The target is a MIP18 family-like domain-containing protein from Bacillaceae: MNVKDRIYEELKYVFDPEIGVNIVDLGLVYDVDVTEDGIARISLTFTTDDIKQQERLCAGVKFAVSSLGVMKDVEIIKKETVKWTTQMMNEELKKDLIGIN

The starting binder is a nanobody: QVQLVESGGGSVQAGGSLRLSCAASGSISSIKSMAWFRQAPGKGREGVAVIAGGRAIYDAVKGRFTISQDNAKNTLYLQMNSLKPEDTAMYYCAAGENDYAISVSYYLKIMKYWGQGTQVTVSS

Structure prediction before any mutation:
């Protein structure tokens, strides 16, 4: 399993603080890049404009990726131009949640 | 300097219910998360549920257990319904100074304060 795949698996342990579902299944992880210097750059969007909840999620991402023990540093890139919608969720999760919306 | 004291454990028949309590005292203003963990004989300690940032996060007990908190009394609760023999374990209250949006299993690594535990025994 390459390092990007390991990062995506670890991010399944990070949950959206509003919805309570992991951020990979919600489609909040827009991109994962690892530099030659060993910096993981995680591009995120958010379900909320609440800055405190965004910071809780970002701290969770940094903690989870750092726990792999192979990165020099972890950087969060907030994709403010990307607005989250329920269409970004994986297909199985969409079936469960669209019925509630 | 936070002290955690669990209570409410005991023996119950399968299908029964128990309610665990954890009283927190001391310098609790720094606490941002509280959780229940459990350890069955011969196994590692595993996460049950955590409250952080006013949100409950659950591990493998899907729909049978409810974590809640009474801020006026600084007490954490675990309501356990439909108990099974595999729920038999020592249940530990824990508290930490972080409220990251991470799984209960990751909270095990960052909890700072631990109670002595309360035994739950579920007979078939």
């Amino acid at each position: 399993m390459n390092v990007k795949d390991r990062i995506y698996e670890e991010l399944k342990y990070v949950f959206d603080p509003e919805i309570g579902v992991n951020i990979v299944d919600l489609g909040l992880v827009y991109d994962v890049d690892v530099t030659e210097d060993g910096i993981a750059r995680i591009s995120l969007t958010f379900t909320t404009d609440d800055i405190k909840q965004q910071e809780r999620l970002c701290a969770g991402v940094k903690f989870a990726v750092s726990s792999l023990g192979v990165m020099k540093d972890v950087e969060i890139i907030k994709k403010e131009t990307v607005k989250w919608t329920t269409q970004m969720m994986n297909e199985e999760l969409k079936k469960d949640l669209i019925g509630i919306n | 300097q936070v002290q955690l004291v669990e209570s409410g454990g005991g023996s119950v028949q399968a299908g029964g219910s128990l309610r665990l309590s954890c009283a927190a005292s001391g310098s609790i203003s720094s606490i941002k998360s509280m959780a229940w963990f459990r350890q069955a004989p011969g196994k590692g300690r595993e996460g049950v549920a955590v409250i952080a940032g006013g949100r409950a996060i659950y591990d493998a007990v899907k729909g049978r257990f409810t974590i809640s908190q009474d801020n006026a009394k600084n007490t954490l609760y675990l309501q356990m319904n439909s108990l099974k023999p595999e729920d038999t374990a020592m249940y530990y209250c824990a508290a930490g100074e972080n409220d990251y949006a991470i799984s209960v299993s990751y909270y095990l690594k960052i909890m700072k304060y631990w109670g002595q535990g309360t035994q739950v025994t579920v007979s078939s």

The site combines helical target residues (E10, Y13, R56, L57, A59, G60, F63) with loop residues (V14, F15, P17, E18, I19, G20). The binder meets it with CDR3, around positions 99 to 110, and CDR2, around 52 to 57. Numbering is sequential along each chain, not an antibody scheme, and names like R56 mean target residues unless marked as the binder's. Every structure and outcome here comes from computation, not measurement.

In the first round, do G to R at position 53 and D to F at position 99 leave the target more firmly bound in the model? No, far less firmly, and no reliable pose emerges. The glycine only grazes R56, while the aspartate forms a salt bridge with it. Removing that negative charge and adding a positive one nearby plausibly clashes with R56, though the swaps cannot be judged separately.

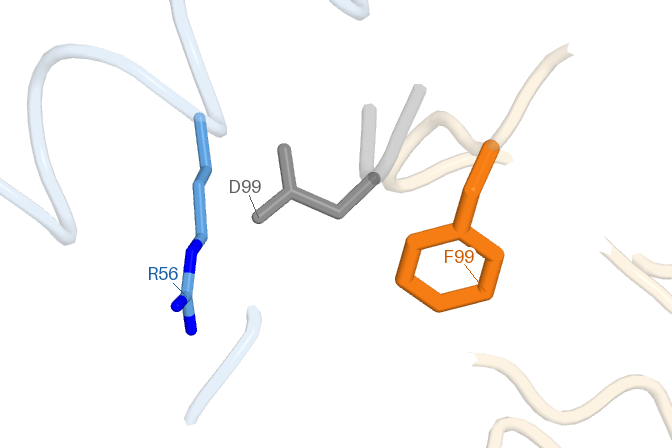
D to F at position 99 beside target R56, with the old side chain gray, the new one orange and target residues blue. The close-ups each come from a single predicted structure, whose polar contacts are dashed; the description keeps to bonds found in a majority of the models.

Are R to Y at position 55 and Y to S at position 100 a predicted upgrade? No, a large downgrade, again without a trustworthy pose. The arginine pairs with E18 and hydrogen-bonds to the P17 backbone, and the original tyrosine rests on A59 and F63. Losing either the charge or the ring could be responsible.

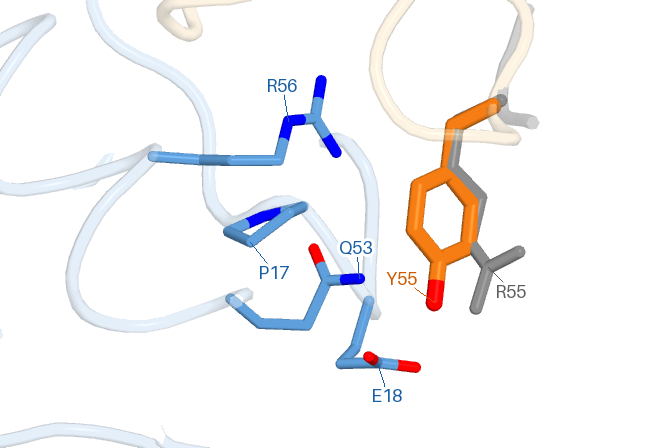
R to Y at position 55, laid onto the earlier pose, with target P17, E18 and R56.

Does S to R at position 103 make a better or a worse binder, as modelled? A much worse one, which cannot be placed with confidence. The serine lies against Y13, and their backbones share a hydrogen bond. Such a close approach probably leaves little room for arginine.

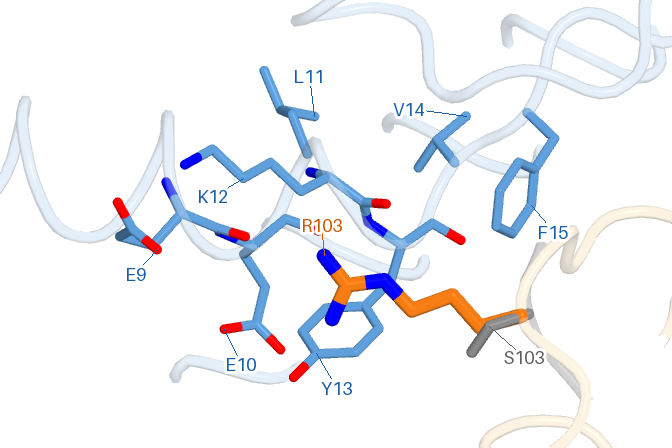
S to R at position 103, laid onto the earlier pose, with target E9 through F15.

With A to F at position 101 and I to Y at position 110, does the binder retain less predicted affinity? Yes, it retains less. The tyrosine touches F63, as isoleucine does. The phenylalanine reaches P17 and R56, but backbone hydrogen bonds to R56 vanish from both position 101 and the binder's A52. The added bulk may unsettle the fit.

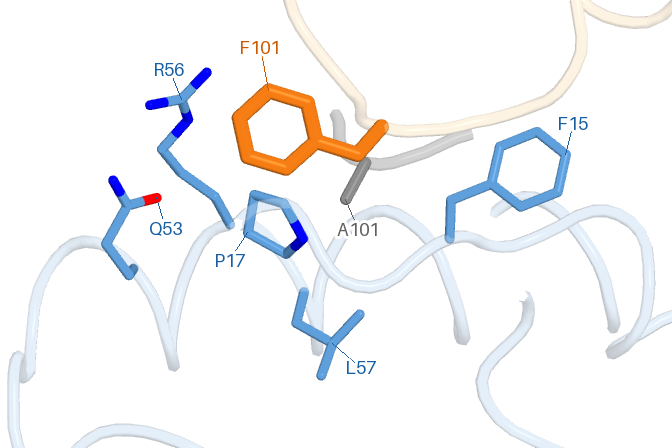
A to F at position 101, with target F15, P17, R56 and L57.

Would Y to F at position 100 with Y to R at position 106 tighten the computed grip? Yes, it is firmer, and this becomes the running best. Phenylalanine keeps A59 and F63 and adds G60, a surface suited to a nonpolar ring. Arginine gives up tyrosine's contacts with F63 and S67, but stays on Y13 and turns a hydrogen bond with E10 into a salt bridge. Either swap, or both, may help.

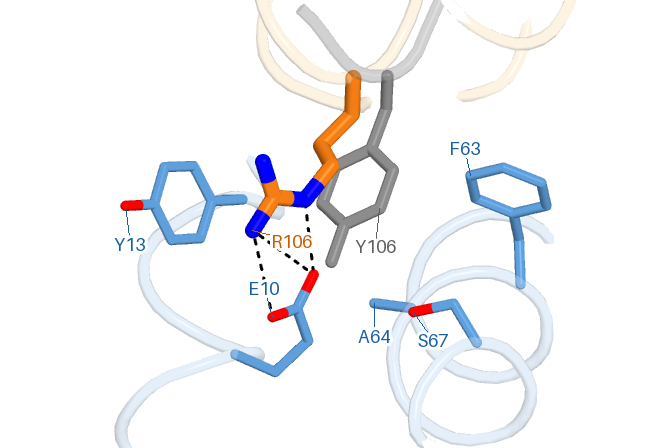
Y to R at position 106, with target E10, Y13, F63 and S67.

Is D to L at position 99 an upgrade in the model? No, a steep downgrade, with no dependable pose. In the running best, aspartate lies against R56 and makes a backbone hydrogen bond with it. Leucine is similar in size but nonpolar, which suggests that this spot needs polarity or charge.

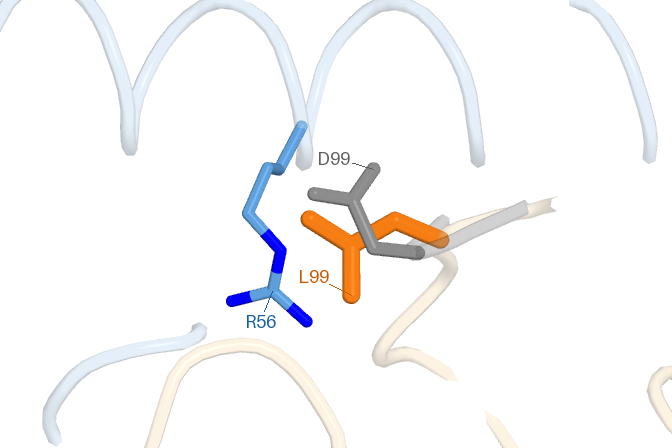
D to L at position 99, laid onto the earlier pose, with target R56.

Do I to S at position 57 and A to P at position 101 make the predicted binder better or worse? Better, and both carry forward. Serine loses isoleucine's contact with F15. Proline keeps the backbone bond to F15 and adds packing on P17, though the backbone bond to R56 goes, as does the salt bridge from the binder's R55 to E18. With so much lost, the contacts hardly explain the gain; proline may stiffen the loop in a useful shape.

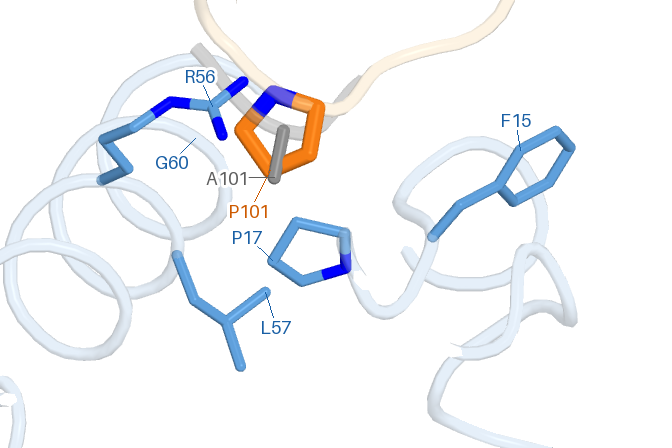
A to P at position 101, with target F15, P17, R56 and L57.

Does F to N at position 100 leave less predicted affinity than the running best has? Yes, far less. The ring covers A59, G60 and F63, whereas asparagine touches only G60, and the binder's R55 also lets go of P17. A small polar side chain seems a poor cover for this hydrophobic patch.

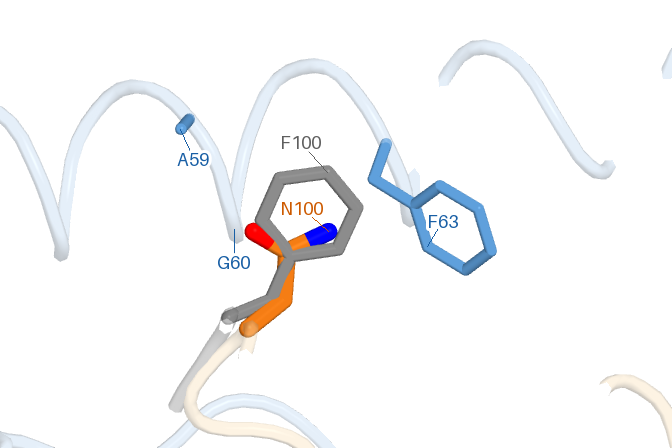
F to N at position 100, with target A59, G60 and F63.

Is the modelled hold any firmer after I to V at position 110? Yes, firmer, giving a new running best. Both side chains pack against F63. Elsewhere, the binder's I102 gains V14 while its R55 stops packing on P17. The smaller side chain may let the loop settle differently, but the contacts give no clear cause.

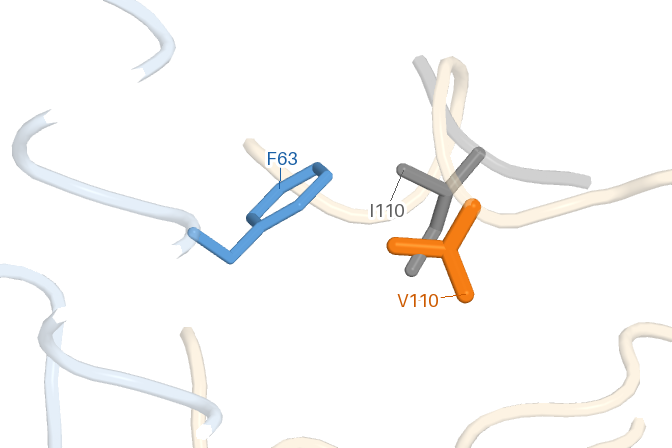
I to V at position 110, with target F63.

Do S to T at position 105 and R to Y at position 106 amount to a computed upgrade? No, a downgrade. Position 105 loses only a glancing touch on Y13. Tyrosine reaches F63 and A64 but replaces the E10 salt bridge with a hydrogen bond, and the binder's I102 leaves F63. Charge pairing may be worth more here than broader contact.

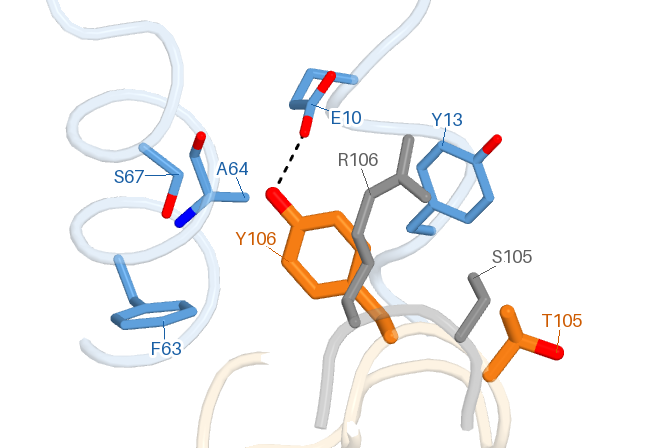
R to Y at position 106 and S to T at position 105, with target E10, Y13, F63 and A64.

Does D to F at position 99, on its own, give a better or a worse binder in prediction? A worse one. Aspartate offers R56 a salt bridge, a backbone hydrogen bond and packing, while phenylalanine scarcely reaches it. The ring is apparently no substitute for the acid.

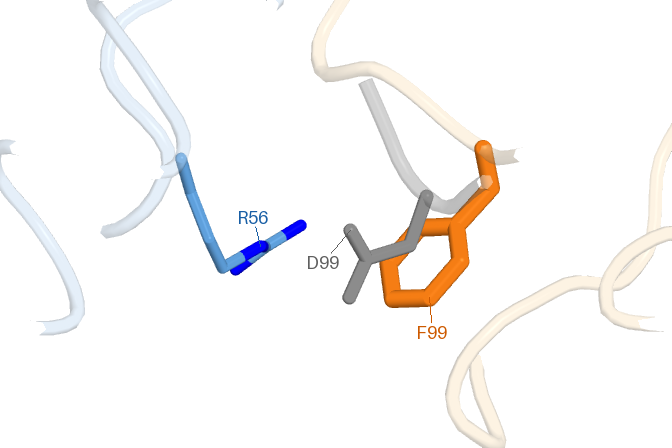
D to F at position 99, with target R56.

Is less affinity expected after P to V at position 101 and I to F at position 102? Yes, much less. Valine keeps F15 and P17 but loses proline's packing on R56 and L57. Phenylalanine adds G60 to isoleucine's V14 and F63. The loop may miss proline's shape or be crowded by the ring.

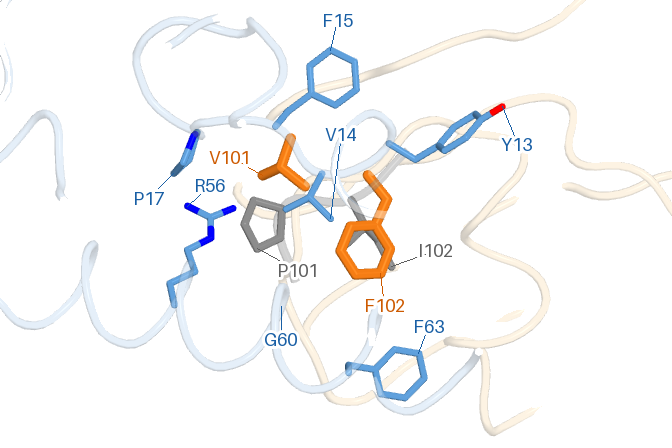
P to V at position 101 and I to F at position 102, with target V14, F15, P17, R56 and F63.

Would G to D at position 53 with D to Y at position 99 bind the target more firmly, by prediction? No, less firmly. The new aspartate forms a salt bridge with R56, while tyrosine merely packs against it, losing the old salt bridge and backbone bond. Moving the charge to CDR2 does not appear to make up for removing it from CDR3.

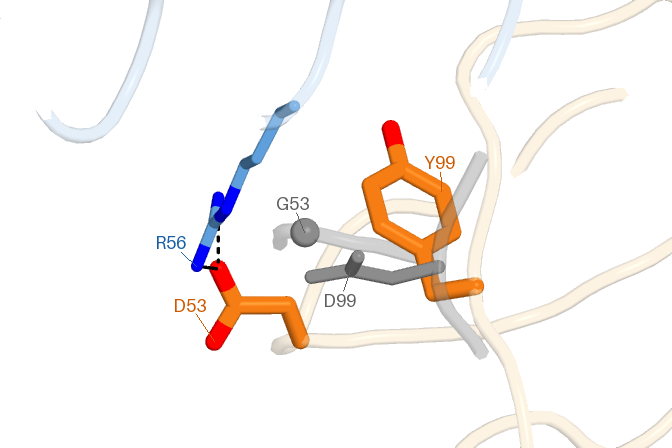
D to Y at position 99 and G to D at position 53, with target R56.

Are D to E at position 99 and F to I at position 100 a modelled upgrade? No, a large downgrade. Glutamate keeps the charge and the backbone bond, yet forms no salt bridge with R56, perhaps because it is too long. Isoleucine touches the same residues as the ring, though possibly less snugly. Either could account for the drop.

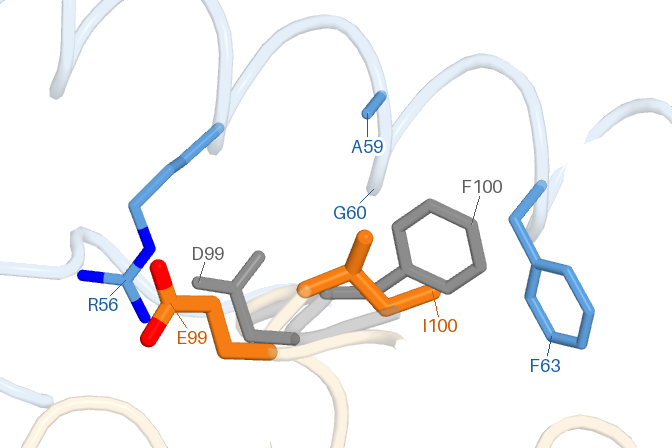
F to I at position 100 and D to E at position 99, with target R56, A59, G60 and F63.

Is the computed binder better or worse with D to E at position 99 and R to S at position 106? Far worse. Glutamate again misses the R56 salt bridge, and serine loses the one to E10 and only brushes Y13. Losing both charge pairs is a likely cause.

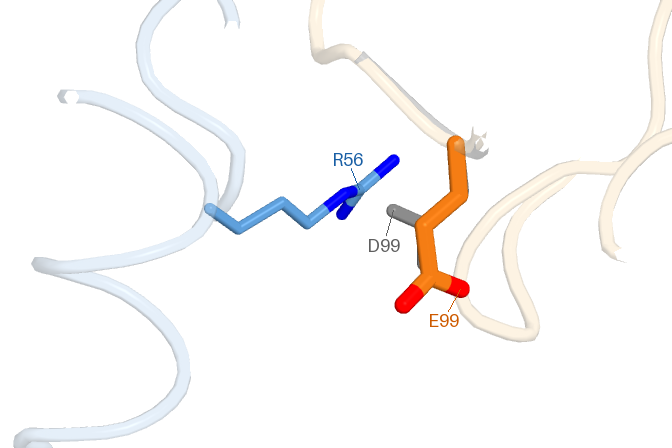
D to E at position 99, with target R56.

Do P to Y at position 101 and S to L at position 103 leave less predicted affinity? Yes, far less. Both backbone hydrogen bonds survive, and leucine touches Y13 and F15 just as serine does. Tyrosine gains packing on F15 but loses L57. These modest changes do not explain so large a fall, though crowding along the target's loop might.

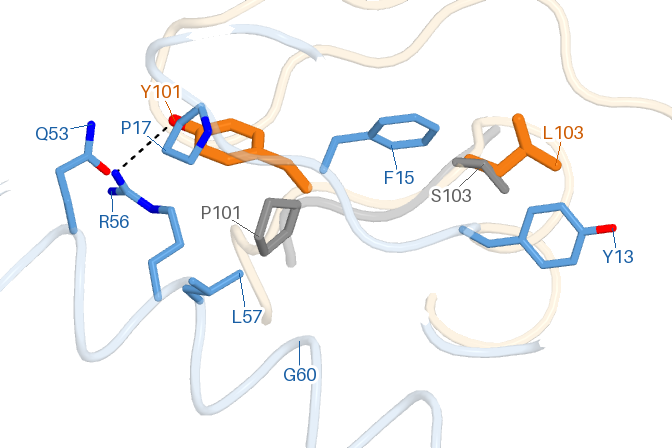
P to Y at position 101 and S to L at position 103, with target Y13, F15, P17, R56 and L57.

The best design overall comes from round nine and carries the binder's new S57, F100, P101, R106 and V110. It is predicted to bind far better than the start, with a confidently modelled interface: QVQLVESGGGSVQAGGSLRLSCAASGSISSIKSMAWFRQAPGKGREGVAVIAGGRASYDAVKGRFTISQDNAKNTLYLQMNSLKPEDTAMYYCAAGENDFPISVSRYLKVMKYWGQGTQVTVSS

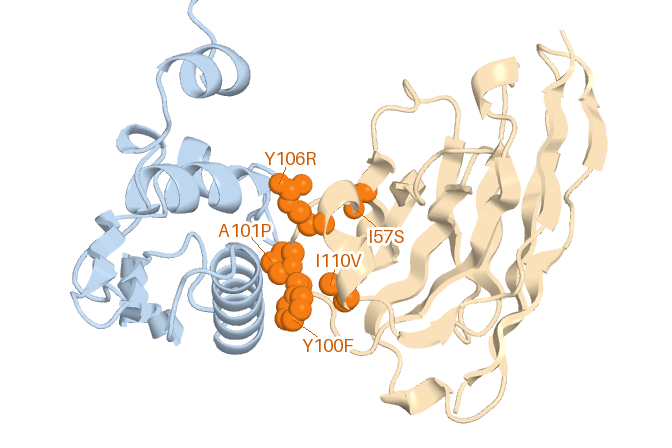
The final complex, with the target pale blue, the binder pale orange and side chains that differ from the start as orange spheres.

Against this target, the predictions favor a CDR3 whose backbone pairs with F15 and Y13, with compact side chains at those points: proline at position 101 and serine at 103. They favor a charge on either side, aspartate at 99 for R56 and arginine at 106 for E10. The surface around F63 suits phenylalanine at 100, isoleucine at 102 and valine at 110, while CDR2's arginine at 55 hydrogen-bonds to the backbone of P17 and E18. They disfavor replacing the aspartate at 99, putting a small polar residue at 100, or adding bulk at 101 to 103, although several of these preferences rest on paired swaps.